# Antibody mutations against a Phyllobacterium DUF6894 domain-containing protein

Target: MPLFRFVFDEGEGLDAITPIAFPDHEAAIDAAHKAAKESLIDAVIEGYDPTTWVVRIYNEPGELLKTIFVSDLLRTKTE

Starting Fv, with heavy (HC) and light (LC) chains each numbered sequentially: VH: QVQLQQSGPGLVKPSGTLSLTCAVSGASISRHNLWSWVRQSPGRGLEWIGGILSRGITQYSPSLKSRVTMSVDQPKNQFSLHLTSVTAADTAVYYCAREDSYIDYWGQGTLVTVSS VL: DIQLTQSPSSLSVSVGDRVTITCRASQAIHDDLAWYQQKPGKAPKLLLYAADTLQSGVPSRFSGSGSGTDFTLTISSLQPEDFATYYCQHEGLPAFFGGGTKVEIK

Predicted starting complex, target first:
């Protein structure tokens, strides 16, 4: 299974976690969305402002696959 | 200073469930680290069982995935291991651990024996 | 899944010897490899991470090298306290260990 890297940018520096194996990049992106949601919940509980927080997903060679903006999880779905 | 204190029974009957808890002091388990379980038996050396991140990212060893679950009790600052349908092959010293790409803190170890 | 193969499985050596232990990954993992020392009855202790970076408090006679698939732990002049079992571990998930290398007194 290919390896992916997640980088959490939560305003106090970058928090890169160890490479994680997923079946494909779609599965890795799904996990990153879940992680962004957990970061938002933790920010609300702890009183942080998450409007600038992002989660970035890279493949094994280091290419950026996706940037998830935590603020996008706060948007009203009016479309 | 971070300390990991393990608890749980050291004897489990065959086909039963192995359950261990790791209490964390000196750090919060809710963010930034991977919390894992490792076991060691004479026939297998060190075996990584699985781990969880406070951000909901989890992974288990493929060989144990069908029998293992891990959980976090955030108010108590604890995380737990459950391994079902145990056999004599699951007899080992179990360690909880904190990882930051590598394991930087280990629990004291718990010998769990699977025997009648 | 990434498999780590350590060699040799055991060594008989004398104080002062240069010791070389290898770890081979089943696929390239960059420098995402850690080395641990374990003495009987104790939890393992981190020696090196990122293949070649020495953990604080670890003697300089320990060194690491490699990237990609082939990694080496070297003890330049073995001391009496270095008789132990050594493990490599992948610094990614799943965080599998190598099978270990037991370093024994000759």

All structures and effects here come from computation, not experiment.

## HC N to V at position 33

HC N33, in CDR-H1, has no steady target contact. What is the net effect of valine on binding? A predicted loss, so the starting Fv remains the working design. The variant finds no reliable pose, which the contacts do not explain.

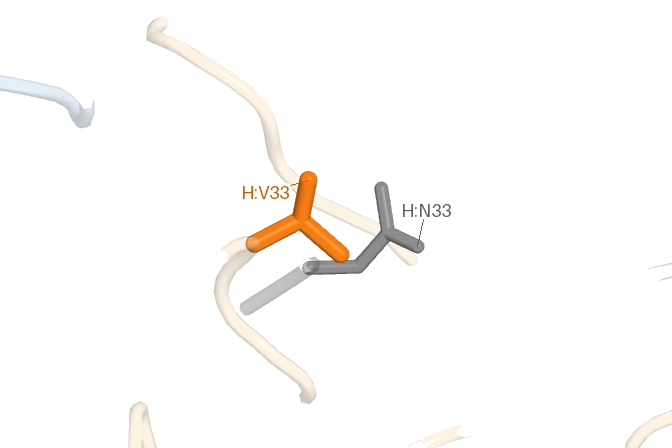
HC N to V at position 33, with no target residue near enough to draw; close-ups show old side chains gray, new ones orange and target residues blue. The close-ups each come from a single predicted structure, whose polar contacts are dashed; some don't hold up in repeat predictions, and the text doesn't count them.

## LC E to Q at position 91

LC E91, in CDR-L3, hydrogen-bonds through its backbone to target T18. Does glutamine compromise binding? It is predicted to strengthen it, and is kept. Q91 only grazes T18 and P19, but HC S30 gains a hydrogen bond to target E46, and LC I2 meets target L3. Shedding a negative charge may suit this acidic target.

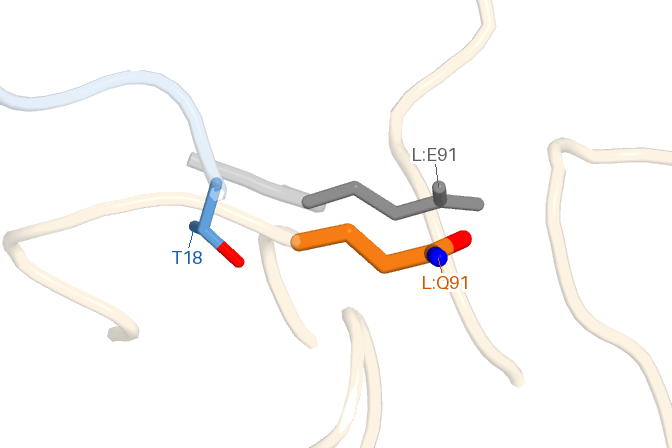
LC E to Q at position 91, beside target T18.

## HC R to L at position 31, L to F at 53; LC G to V at 92

HC R31 brushes target E46 and Y48, HC L53 rests against I17, and LC G92 skims T18 and P19. What should we expect from this trio? Much weaker predicted binding, and it is dropped. No convincing pose emerges. Lost charge or added bulk could be responsible, but the mutations cannot be separated.

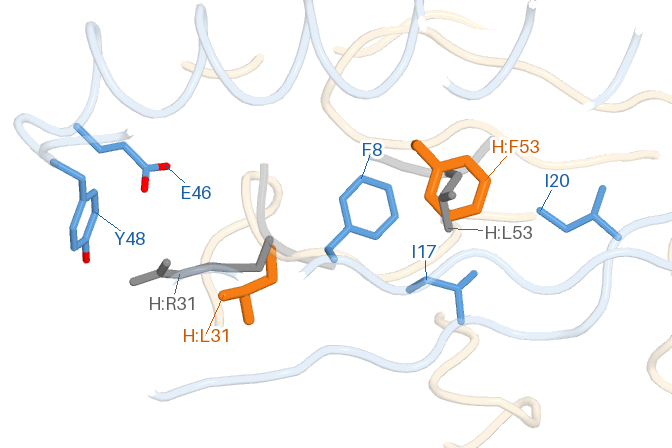
HC R to L at 31 and L to F at 53, overlaid on the earlier pose, with target F8, I17, I20, E46 and Y48.

## HC Q to Y at position 59; LC Q to I at 27, D to L at 32

HC Q59 touches target I20 and hydrogen-bonds to the A21 backbone. LC Q27 grazes target M1 and L3, while LC D32 forms a salt bridge with R5. Do these replacements reduce affinity? Yes, sharply in the prediction, so none is kept. The model cannot place the variant reliably, perhaps because greasier side chains displace polar pairings.

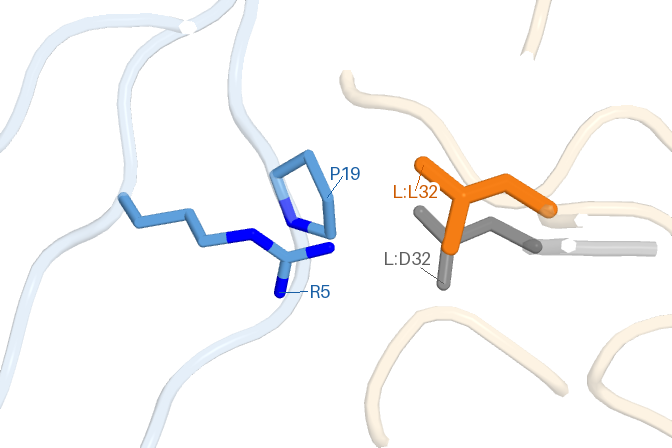
LC D to L at position 32, overlaid on the earlier pose, with target R5 and P19.

## HC H to R at position 32, R to S at 55

HC H32 lies against target F8, E10 and D15, hydrogen-bonding to E10. HC R55 contacts F8 and A35, salt-bridges E10 and hydrogen-bonds to S39. What is the net effect of replacing both? A large predicted loss, and the working design stands. The pose becomes uncertain; apparently an arginine at 32 cannot replace this network.

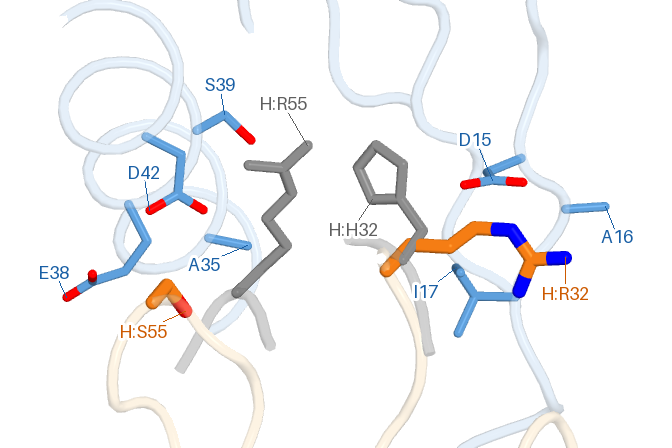
HC H to R at 32 and R to S at 55, overlaid on the earlier pose, with target D15, A16, I17, A35, E38, S39 and D42.

## HC L to I at position 34

HC L34, in CDR-H1, makes no lasting contact. Does its isomer compromise binding? No, modelled binding improves, and isoleucine carries forward. I34 packs against target T18, and HC H32 reaches A16. Branching nearer the backbone probably fits this target strand better.

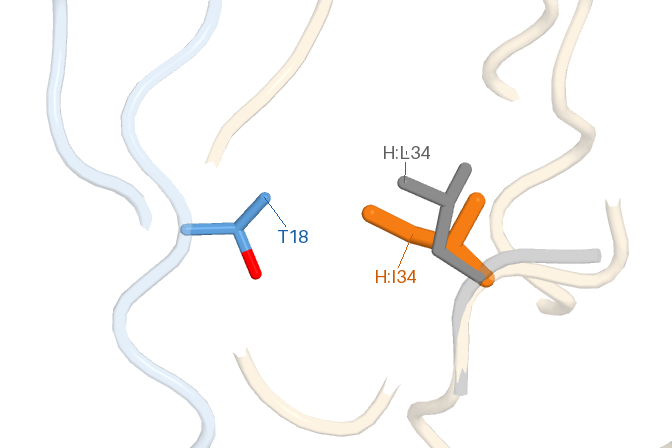
HC L to I at position 34, beside target T18.

## HC R to D at position 55

HC R55, in CDR-H2, now bridges to target E10 and D42 while touching F8, A35 and S39. What is the expected effect of aspartate? Greatly diminished binding in the model, so arginine stays. No dependable pose remains. Like serine earlier, aspartate cannot pair with these acids, and it probably repels them too.

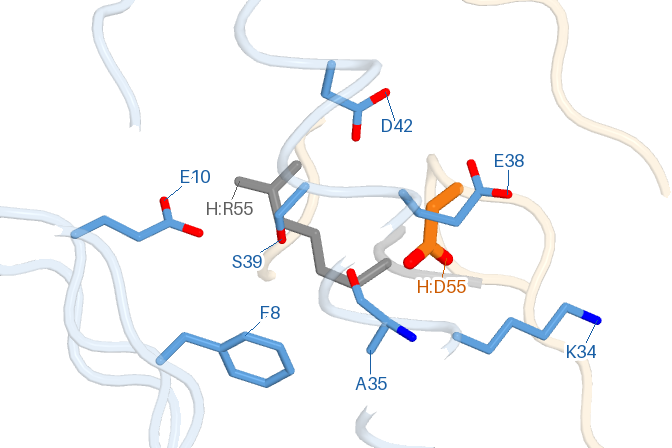
HC R to D at position 55, overlaid on the earlier pose, with target F8, E10, K34, A35, E38, S39 and D42.

## HC S to G at position 28

HC S28 hydrogen-bonds to target E46. Does glycine reduce affinity? No, predicted affinity is about the same, and serine stays. G28 has no steady contact, suggesting that this bond contributes little.

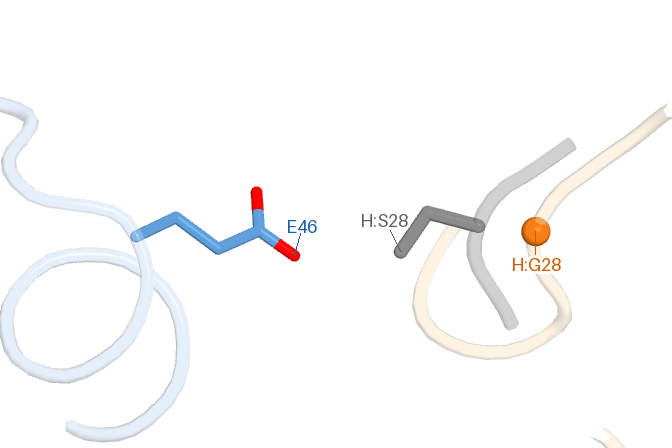
HC S to G at position 28, beside target E46.

## HC I to R at position 29, D to E at 100

Neither HC I29, in CDR-H1, nor HC D100, in CDR-H3, steadily touches the target. What is their replacement's net effect? A predicted gain, and both mutations join the working design.

The new residues make no steady contact either. Elsewhere, HC S30, L53 and E99 engage target D15, I17 and T18 respectively, while HC H32 leaves A16 and HC R55 leaves F8 and E10. The benefit seems indirect, and neither mutation alone can claim it.

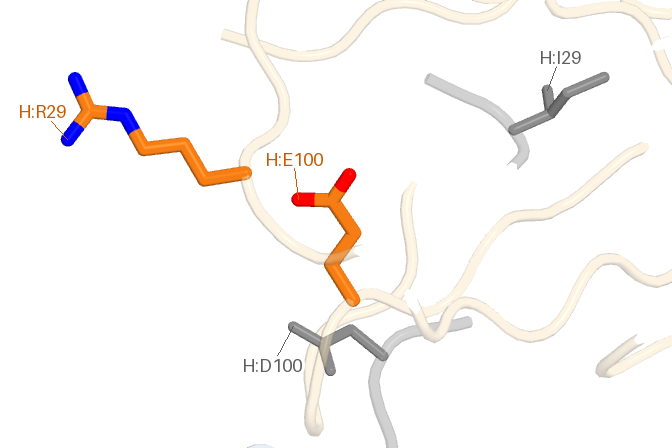
HC I to R at 29 and D to E at 100, with the earlier binder overlaid on the variant's pose and no target residue near enough to draw.

## LC D to T at position 32

LC D32, in CDR-L1, pairs with target R5 and leans on P19. Does threonine compromise binding? Yes, according to the prediction, so aspartate stays. T32 scarcely reaches R5, LC I2 and H90 leave target L3, and HC E100 sits near the like-charged D15. The lost salt bridge is the likeliest cause.

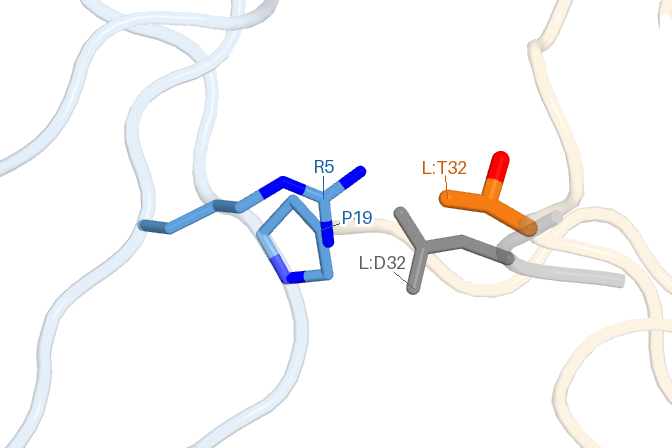
LC D to T at position 32, with target R5 and P19.

## LC A to R at position 28, D to W at 32, Q to H at 91

LC A28 grazes target L3 and E60, LC D32 holds R5 and P19, and LC Q91 rests on T18. What should these mutations do to binding? They are expected to diminish it, and are set aside. R28 finds no steady partner, H91 hydrogen-bonds to T18, and W32 spreads across target L3, R5, P19 and E60. Broader packing may not repay the missing salt bridge, though tryptophan is not tested alone.

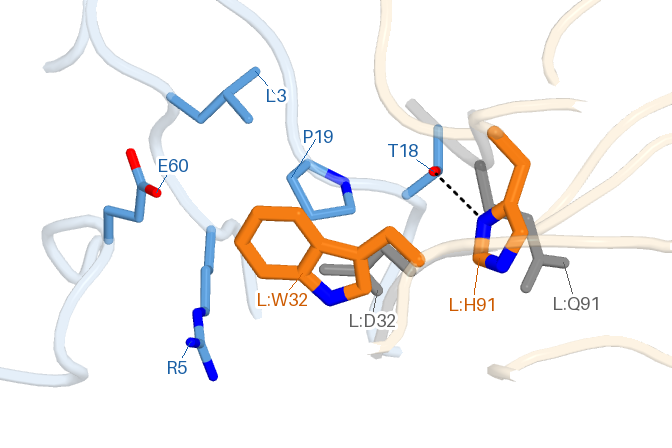
LC D to W at 32 and Q to H at 91, with target L3, R5, T18, P19 and E60.

## HC H to I at position 32; LC L to W at 93

HC H32 contacts target F8, E10 and D15. LC L93 touches I20 and pairs its backbone with P19 and A21. Do these mutations reduce affinity? Predicted affinity barely moves, and neither is adopted. I32 keeps F8 and D15 but loses the E10 hydrogen bond, while HC R31 and R55 pick up E10, possibly compensating. W93 preserves the backbone pairing and covers T18 and I20.

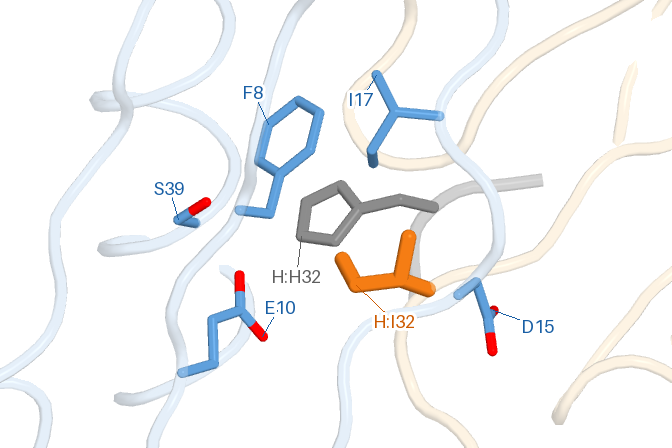
HC H to I at position 32, with target F8, E10, D15, I17 and S39.

## HC G to A at position 56

HC G56 skims K34 and E38 on the target's helix. What is the net effect of adding a methyl group? Essentially none is predicted, so glycine stays. A56 packs against K34, but HC H32 loses its packing on D15, perhaps an even trade.

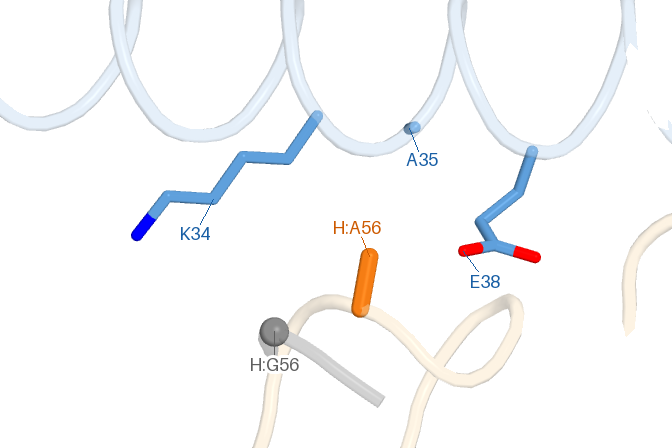
HC G to A at position 56, with target K34, A35 and E38.

## HC L to V at position 53, Y to L at 102; LC Q to L at 91

HC L53 touches target I17, HC Y102 has no steady partner, and LC Q91 touches T18. Does this combination compromise binding? Yes, computed binding weakens, and it is discarded. V53 still meets I17, L102 stays unengaged, and L91 hydrogen-bonds to T18 through its backbone. HC E99 leaves T18, but these small shifts identify no clear cause.

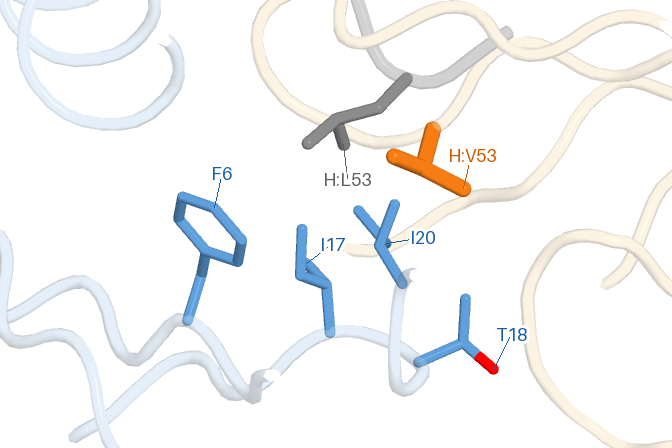
HC L to V at position 53, with target F6, I17, T18 and I20.

## HC N to V at position 33, E to Q at 99, D to T at 104

HC E99, in CDR-H3, rests on target T18, while HC N33 and D104 lack steady contacts. What is the expected effect here? Enhanced binding in the model, and all three are kept.

Q99 hydrogen-bonds to T18; V33 and T104 remain unengaged. HC I34, G56 and P75 gain contacts with target I17, E38 and I45 respectively, while LC H90 leaves target L3. Removing two acids may help, but no mutation is isolated. Valine 33 fared worse alone, so it either depends on context or is carried by its companions.

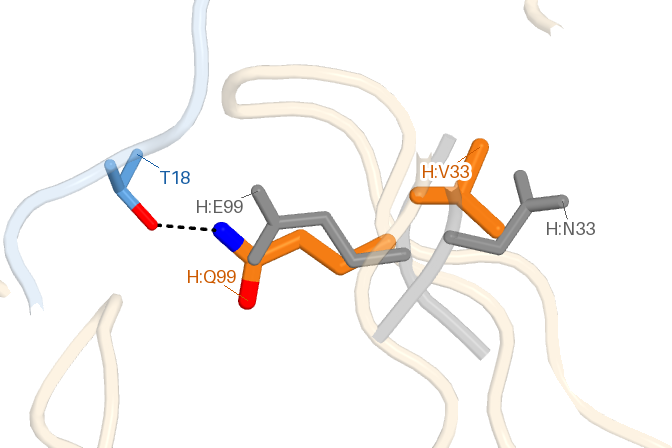
HC E to Q at 99 and N to V at 33, with target T18.

## What this target wants

This last variant is the best overall, with a confidently modelled interface and far better predicted binding than the start.

Final design: VH: QVQLQQSGPGLVKPSGTLSLTCAVSGASRSRHVIWSWVRQSPGRGLEWIGGILSRGITQYSPSLKSRVTMSVDQPKNQFSLHLTSVTAADTAVYYCARQESYITYWGQGTLVTVSS VL: DIQLTQSPSSLSVSVGDRVTITCRASQAIHDDLAWYQQKPGKAPKLLLYAADTLQSGVPSRFSGSGSGTDFTLTISSLQPEDFATYYCQHQGLPAFFGGGTKVEIK

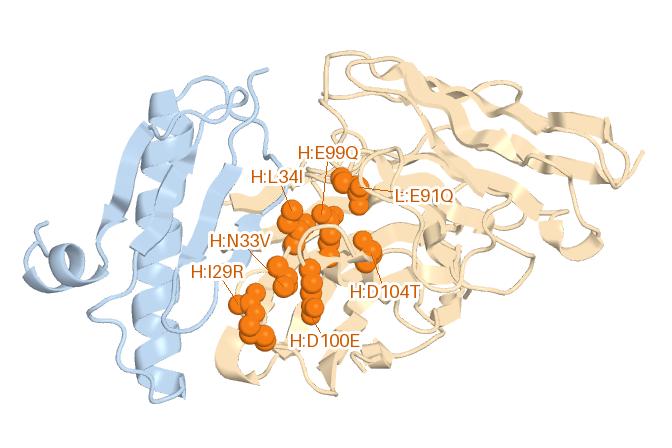
The final complex, with the target pale blue, the binder pale orange and side chains that differ from the start as orange spheres.

The predictions favor arginines facing the target's acids: HC R31 pairs with E10 and E46, and HC R55 ends up with E38. They also favor an acid at LC 32, opposite target R5.

Aliphatic side chains at HC 34, 53 and 57 cover the hydrophobic surface around target F6, F8, I17, I20 and F22, with HC H32 at its edge. Neutral glutamines suit LC 91 and, less certainly, HC 99, both beside target T18. LC L93 pairs its backbone with target P19 and A21, even as tryptophan, and HC Q59 adds a hydrogen bond to A21.

The predictions argue against an acid at HC 55, removing the charge at LC 32, and assuming that extra hydrophobic contact makes up for a lost salt bridge.